Interviewer: The target is an AIG2-like family protein from Crateriforma conspicua: MSIPESPNAVFVYGTLKKGQCRESCWPLQPESIQDASIRANLFDREDYPALGQGENTVVGQLWTFQDDDIDKVIHALDKVEGAEQPGSPDLYHRVIVEAYDDQGGSLGYAYTYMYANDPTEDGFQPMTPDASGKIEWVR

The starting nanobody, numbered sequentially along its chain, is: QVQLVESGGALVQPGGSLRLSCAASGFTSKPPFVRWYRQAPGKEREWVAGMFGHNGKTSYEDSVKGRFTISRDDARNTVYLQMNSLKPEDTAVYYCNVLSLEPYWGQGTQVTVSS

Co-folded model of the target and the binder:
């Protein structure tokens, strides 16, 4: 399976989600927002979460944009996530992940922001899956 | 309202020292990432130094490593940049940047290194 060089979607799992405190940071309106999941681990520190590699089902939102818009979107999100700034180390890395619907069907690939340091060294606590095996950060 | 106010910029001789301060207000929690940037006339703004808030790890641009030290006083909500062995090429407006829920920037403070 090939990974697209430039996805047109962003998977968000924390404060950037619709209904959360950084929703207003998006520079453009998406074409769609839908519930989605990725294979990862999620950690919490009360004020914001951290995504790490792993095999859990992490629930969030897939925000899809026009191809012409995605570069402006990730440019803006990179700044709020502390990613991809020339010379500076990352706070979060922008990476590409595969997103899934609630029945396990692929929704394609998306950018997401994965914590660049070890969350356990930084005071984050691992989140525990719910009864359906899913992890979701909600405030 | 979050505010960042830099101070401490001055005219100094080569080889001198200077400490910049960035007084922060309006933050509800310890910011996860604080940085110093600088911008010389006619150049793009460049990253100088950073400190991760949660583990205290610091990093520096190669040309300032060993000469500059970033630090933070949590009781005063102030970030510092200690600049030693200053060179004419360090002349710039210095900006503090605090990454919390979003990036915040100060107004800048002028450092001039000249005989």
């Amino acid at each position: 399976m090939s990974i697209p060089e430039s996805p047109n979607a962003v998977f968000v799992y924390g404060t950037l989600k619709k209904g959360q405190c950084r929703e207003s940071c998006w520079p453009l309106q998406p074409e769609s927002i839908q519930d989605a999941s990725i294979r990862a681990n999620l950690f919490d520190r009360e004020d914001y979460p951290a995504l790490g590699q792993g095999e859990n089902t992490v629930v969030g939102q897939l925000w899809t944009f026009q191809d012409d818009d995605i570069d402006k979107v990730i440019h803006a999100l990179d700044k709020v996530e502390g990613a991809e700034q020339p010379g500076s180390p990352d706070l979060y890395h922008r990476v590409i992940v595969e997103a899934y619907d609630d029945q396990g069907g692929s929704l394609g690939y998306a950018y997401t922001y994965m914590y660049a340091n070890d969350p356990t060294e930084d005071g984050f606590q691992p989140m525990t899956p719910d009864a359906s095996g899913k992890i979701e950060w909600v405030r | 309202q979050v505010q960042l106010v830099e101070s401490g910029g001055a005219l100094v001789q080569p080889g001198g020292s200077l400490r910049l301060s960035c007084a922060a207000s309006g933050f509800t929690s310890k910011p996860p990432f604080v940085r110093w940037y600088r911008q010389a006339p006619g150049k793009e703004r460049e990253w100088v130094a950073g400190m991760f808030g949660h583990n205290g790890k610091t990093s520096y641009e190669d040309s300032v490593k060993g000469r500059f030290t970033i630090s933070r006083d949590d009781a005063r909500n102030t970030v510092y940049l200690q600049m030693n062995s200053l060179k004419p090429e360090d002349t710039a407006v210095y900006y503090c940047n605090v990454l919390s829920l979003e990036p915040y920037w100060g107004q800048g403070t002028q450092v001039t290194v000249s005989s």

Designer: Every structure and every effect on binding here is a computational prediction, not a measurement.

Interviewer: Say we engineer F52I into the binder. Gain, loss, or no real change in binding?

Designer: A large predicted loss, so the starting design remains the reference. F52, in CDR2, rests against the target's P89, D90 and L91. With isoleucine, no reliable complex emerges. Its branched side chain may fit poorly where the flat ring lies.

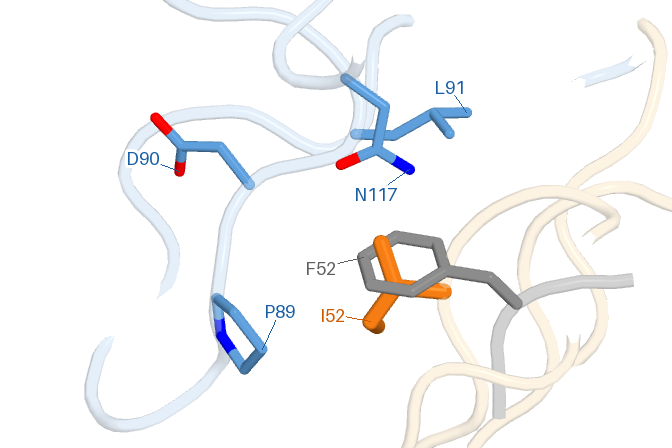
F52I near the target's P89, D90 and L91, with the old side chain gray, the new one orange and target residues blue. Dashes in these pictures mark polar contacts in a single prediction; the discussion ignores those that don't recur across predictions.

Interviewer: What does H54F do to the interaction?

Designer: It is predicted to loosen it greatly, and the reference stays. H54, also in CDR2, hydrogen-bonds to the target's R45 and Y48 and packs against R45 and D122. Phenylalanine's ring cannot make those bonds, which may be why this design has no dependable placement.

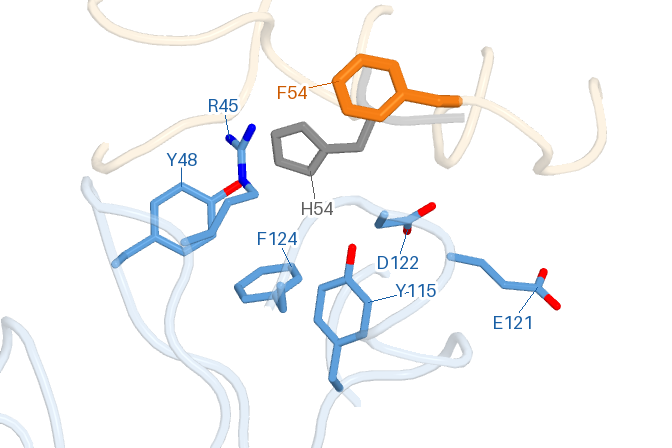
H54F with the target's R45, Y48 and D122.

Interviewer: Tell me if P103E compromises binding.

Designer: It doesn't; predicted binding strengthens, and this becomes the reference. In CDR3, P103 lies against the target's K79 and V80, whereas glutamate only grazes K79. The binder's H54 also loses its bond to the target's Y48. A negative charge near lysine might help, but the contacts don't explain the gain.

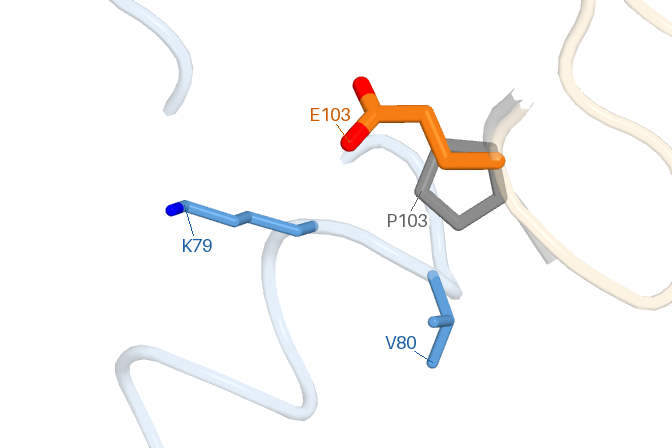
P103E beside the target's K79 and V80.

Interviewer: Would an L99T design bind more weakly than the reference, or more strongly?

Designer: Much more weakly, by prediction, so we keep leucine. L99 in CDR3 makes a hydrophobic contact with the target's V80. Threonine is shorter and more polar, so it plausibly covers that valine poorly, and the binding arrangement becomes uncertain.

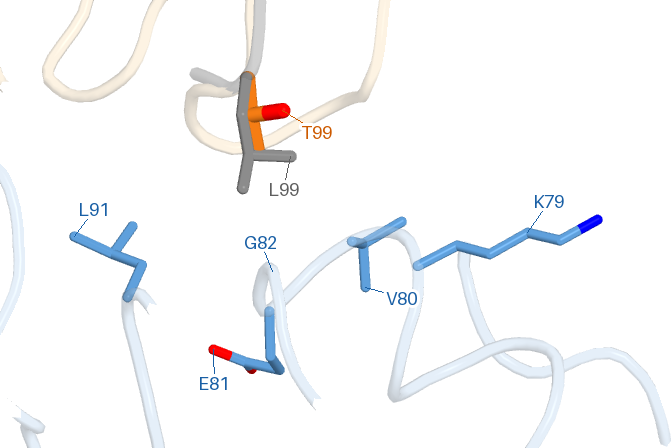
L99T laid onto the earlier design's pose, near the target's V80 and E81.

Interviewer: Do F33Y, L99I and S100T together enhance binding?

Designer: No, they sharply reduce predicted binding and are dropped. In the reference, F33 in CDR1 packs against the target's P89 and L91, L99 meets V80, and S100 brushes R22 and V80. An added hydroxyl and two side chains that branch near the backbone look conservative, yet leave no convincing complex. I can't single out a cause.

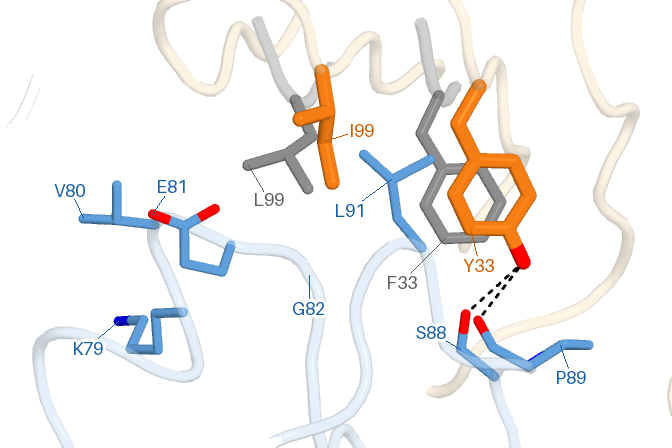
F33Y and L99I with the target's V80, P89 and L91.

Interviewer: Say we put in P32R. Gain, loss, or no real change?

Designer: A predicted gain, giving a new reference that also carries E103. Arginine keeps this CDR1 position's packing against the target's Y48 and L91, and adds a salt bridge to E81 and a hydrogen bond to the V80 backbone. These probably outweigh its closeness to the target's positive R22 and the lost contact between the binder's F33 and the target's L91.

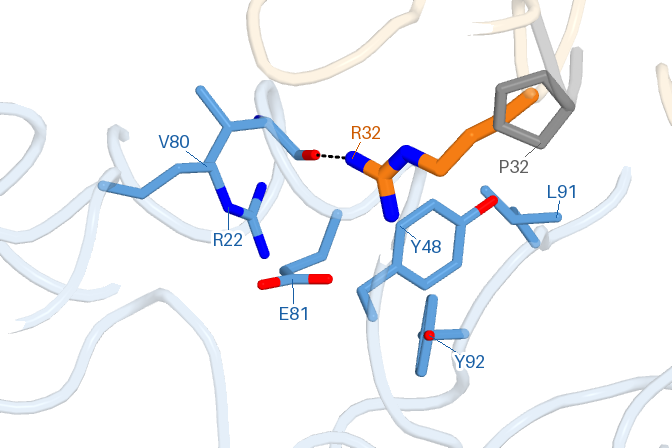
P32R among the target's R22, Y48, V80, E81 and L91.

Interviewer: What does H54F do on this reference?

Designer: Nothing notable; the predicted interaction holds, and we keep histidine. Phenylalanine gives up the hydrogen bond to the target's R45, but still packs against R45 and D122 and adds G123. The substitution that was so costly earlier is tolerated, perhaps because R32 and E103 now help hold the binder in place.

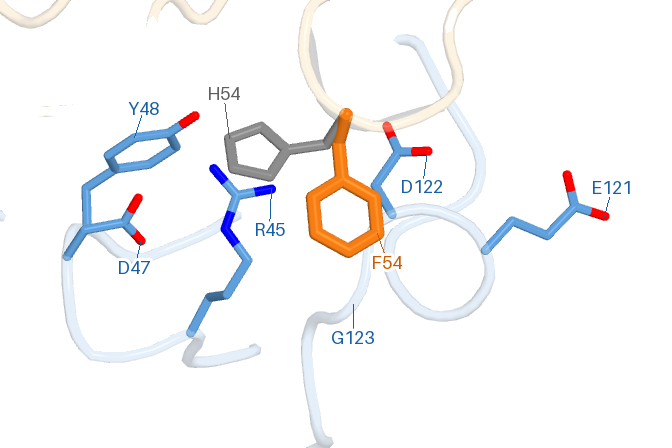
H54F alongside the target's R45, D122 and G123.

Interviewer: Does N55H compromise binding?

Designer: Yes, severely in the prediction, so the reference stands. N55 in CDR2 hydrogen-bonds to the target's D122 and nestles against it. Histidine makes no consistent contact with the target, and its bulkier ring may not fit there.

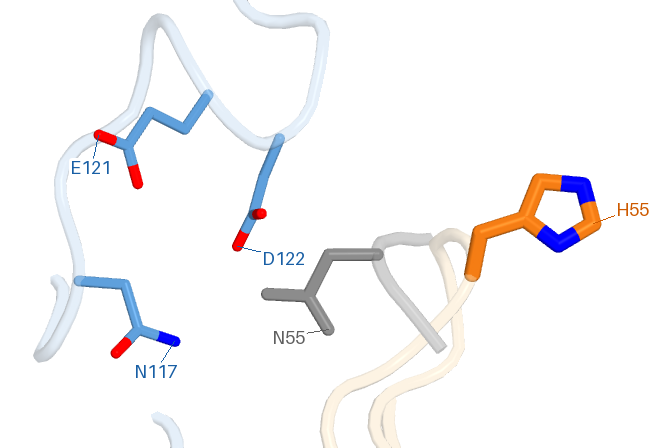
N55H near the target's E121 and D122.

Interviewer: Would N55S bind more weakly or more strongly?

Designer: Probably neither; it is predicted to be roughly equal, and asparagine stays. Serine loses the hydrogen bond and only skims the target's D122, while the binder's K57 gains a salt bridge to E121. That may compensate, or a small side chain may simply fit where histidine does not.

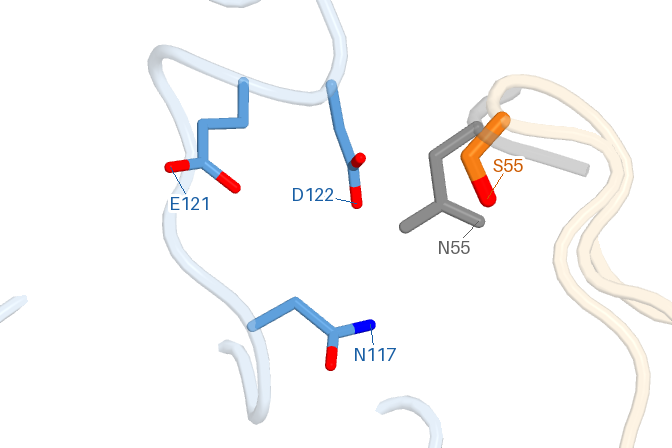
N55S near the target's E121 and D122.

Interviewer: Does combining R32Y, N55D and L99M enhance binding?

Designer: No, predicted binding falls steeply, and none is kept. No trustworthy complex forms. Tyrosine cannot reproduce R32's salt bridge to the target's E81, aspartate puts a negative charge by D122, and methionine changes the shape offered to V80. Any of these could contribute.

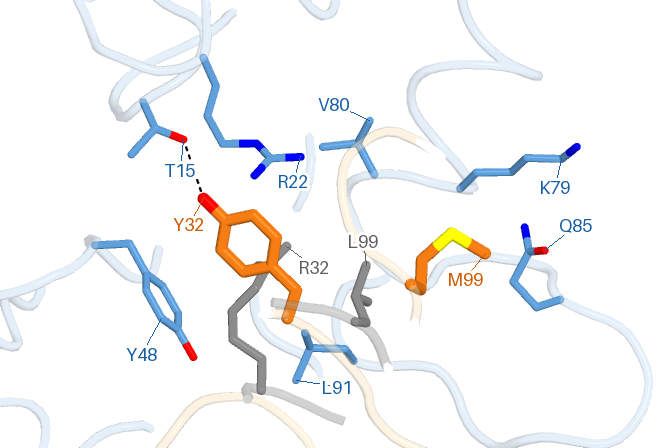
R32Y and L99M with the target's R22, Y48, V80 and L91.

Interviewer: Say we make R32T, F33Y and L99I. Gain, loss, or no real change?

Designer: A large predicted loss, leaving the reference as it is. Threonine lacks arginine's charge and reach toward the target's E81, while the other two substitutions alter side chains resting on P89 and V80. The binder's position becomes unclear. F33Y and L99I have now appeared together in two weakened designs, but neither is isolated.

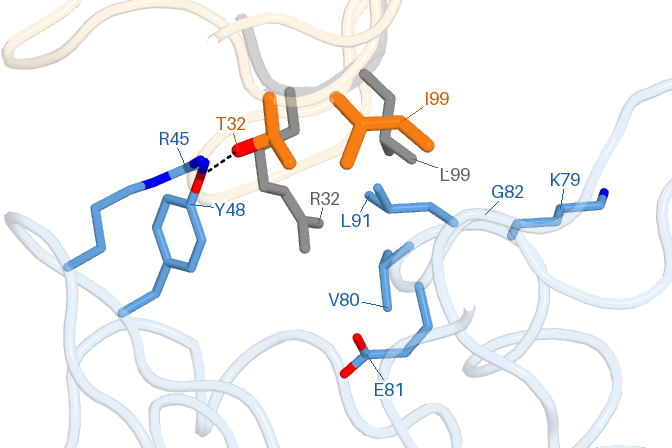
R32T and L99I with the target's Y48, V80, E81 and L91.

Interviewer: What do R32M, H54E and E103Y do to the interaction?

Designer: They loosen it greatly in the prediction, so we discard them. Methionine is long but has no charge for the target's E81. Glutamate at 54 could attract R45 but repel D122, and tyrosine removes the negative charge near K79. Without a credible complex, these remain possibilities.

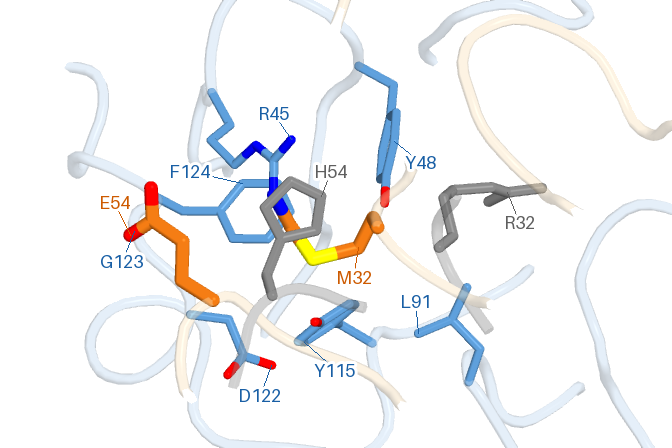
R32M and H54E with the target's R45, Y48, L91 and D122.

Interviewer: Tell me if R32P, F33S and N55T compromise binding.

Designer: Yes, predicted binding is badly compromised, and the reference is unchanged. Restoring proline removes arginine's bonds to the target's V80 and E81, serine takes away the ring against P89, and threonine replaces the amide that bonds to D122. The binder finds no well-defined position, and the three effects can't be separated.

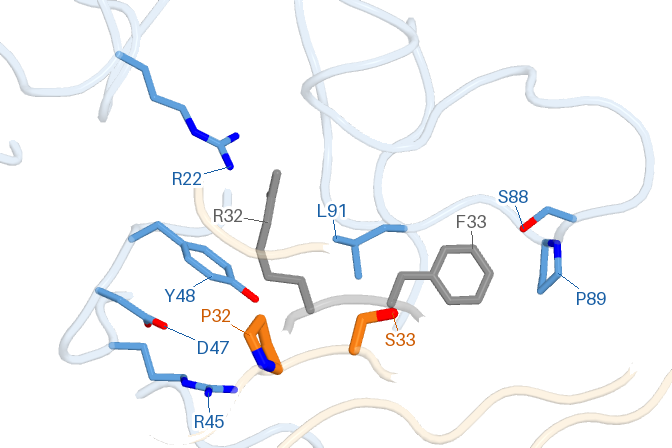
R32P and F33S with the target's Y48, P89 and L91.

Interviewer: Would a design with R32I, S59R and L101F be weaker or stronger?

Designer: Much weaker, most likely, so it isn't carried forward. Isoleucine cannot form the salt bridge to the target's E81. Arginine adds bulk in CDR2, where S59 lightly touches P89. Phenylalanine enlarges L101 in CDR3, which packs against the target's R22 and bonds to it through the backbone. Crowding is conceivable, but the modelled complex is too uncertain to tell.

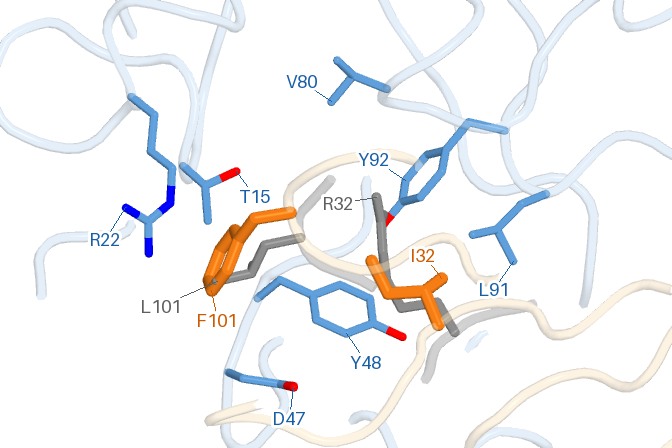
R32I and L101F with the target's R22, Y48 and V80.

Interviewer: Do F52Y, L99K and L101R enhance binding?

Designer: No, they greatly reduce predicted binding, and we retain the reference. Tyrosine adds a hydroxyl to the ring against the target's P89, D90 and L91. The leucines facing V80 and R22 both become positive, in a region that already holds the target's R22 and K79. Repulsion could explain the lack of a reliable complex, though no substitution is isolated.

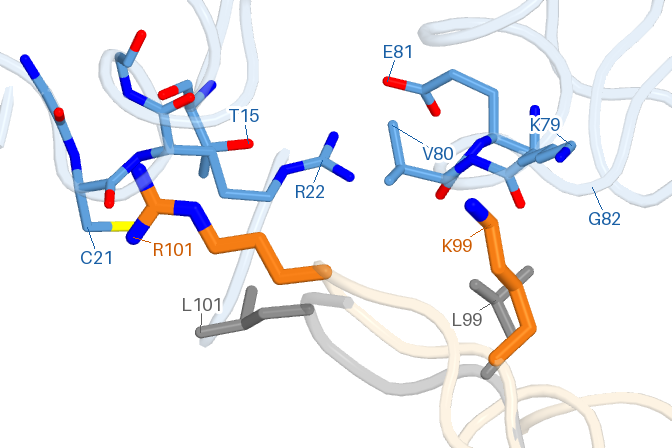
L101R and L99K laid onto the earlier design's pose, near the target's R22, K79 and V80.

Interviewer: Say we engineer in K30P, F52N and H54F. Gain, loss, or no real change?

Designer: A predicted gain, and all three enter the reference. K30 in CDR1 has no lasting target contact, whereas proline packs against D47 and makes a backbone hydrogen bond to Y48. N52 trades the packing against P89, D90 and L91 for a hydrogen bond to the target's Y115. F54 sits among the target's R45, Y48, L91, Y115 and F124, with a backbone bond to R45.

Elsewhere, the binder's F33 shifts from P89 to L91, its R32 leaves L91, and its L101 adds contact with C21. Shrinking position 52 may let F54 settle into that largely aromatic patch. H54F alone gives no gain, so its surroundings seem to matter, but the credit belongs to the set.

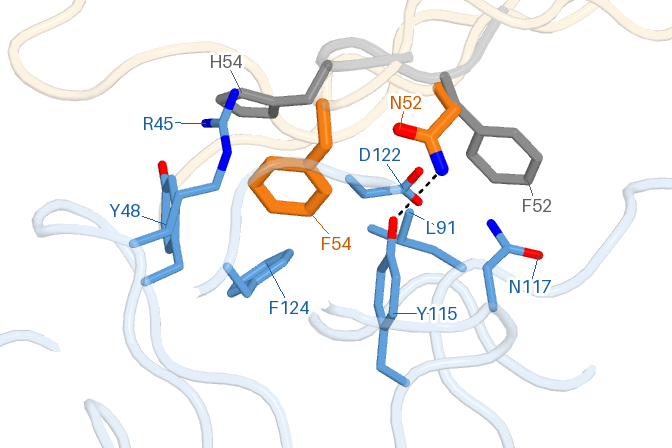
H54F and F52N among the target's R45, Y48, L91, Y115 and F124.

Interviewer: What does N55S do to the interaction now?

Designer: Nothing notable; predicted binding holds, and we keep N55. Serine still packs against the target's D122 without the hydrogen bond, again suggesting that the bond is dispensable.

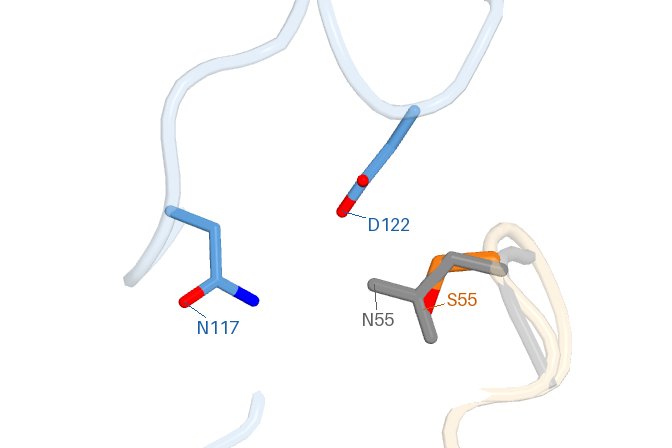
N55S beside the target's N117 and D122.

Interviewer: Which design comes out best overall?

Designer: The one carrying K30P, P32R, F52N, H54F and P103E. It is predicted to bind far better than the start, with a confidently modelled interface: QVQLVESGGALVQPGGSLRLSCAASGFTSPPRFVRWYRQAPGKEREWVAGMNGFNGKTSYEDSVKGRFTISRDDARNTVYLQMNSLKPEDTAVYYCNVLSLEEYWGQGTQVTVSS

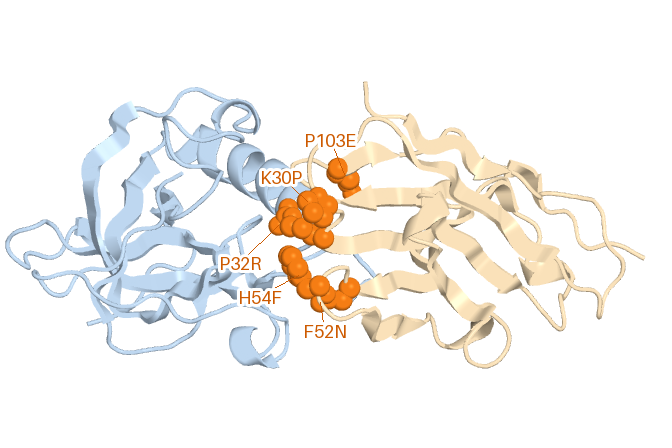
The whole final complex, with the target pale blue, the binder pale orange and side chains that differ from the start as orange spheres.

Interviewer: What does this target want from a binder?

Designer: The predictions favor arginine at binder position 32, reaching the target's E81 and the V80 backbone. They favor phenylalanine at 54 against the patch formed by Y48, L91, Y115 and F124, when accompanied by P30 and N52. Position 55 suits a small polar residue, asparagine or serine, beside D122. Glutamate is preferred to proline at 103, for unclear reasons.

Hydrophobic side chains supply much of the remaining contact: the binder's L99 on V80, L101 on C21 and R22, F33 on L91, and framework W47 on the loop from G87 to P89.

The predictions argue against threonine at 99, histidine at 55 and, in the starting design, isoleucine at 52. Every design that replaces R32 or L99 also fares far worse, though nearly all carry other substitutions. Position 54 needs to be judged in context, since the same phenylalanine is predicted to be harmful, neutral or part of a gain depending on the rest of the binder.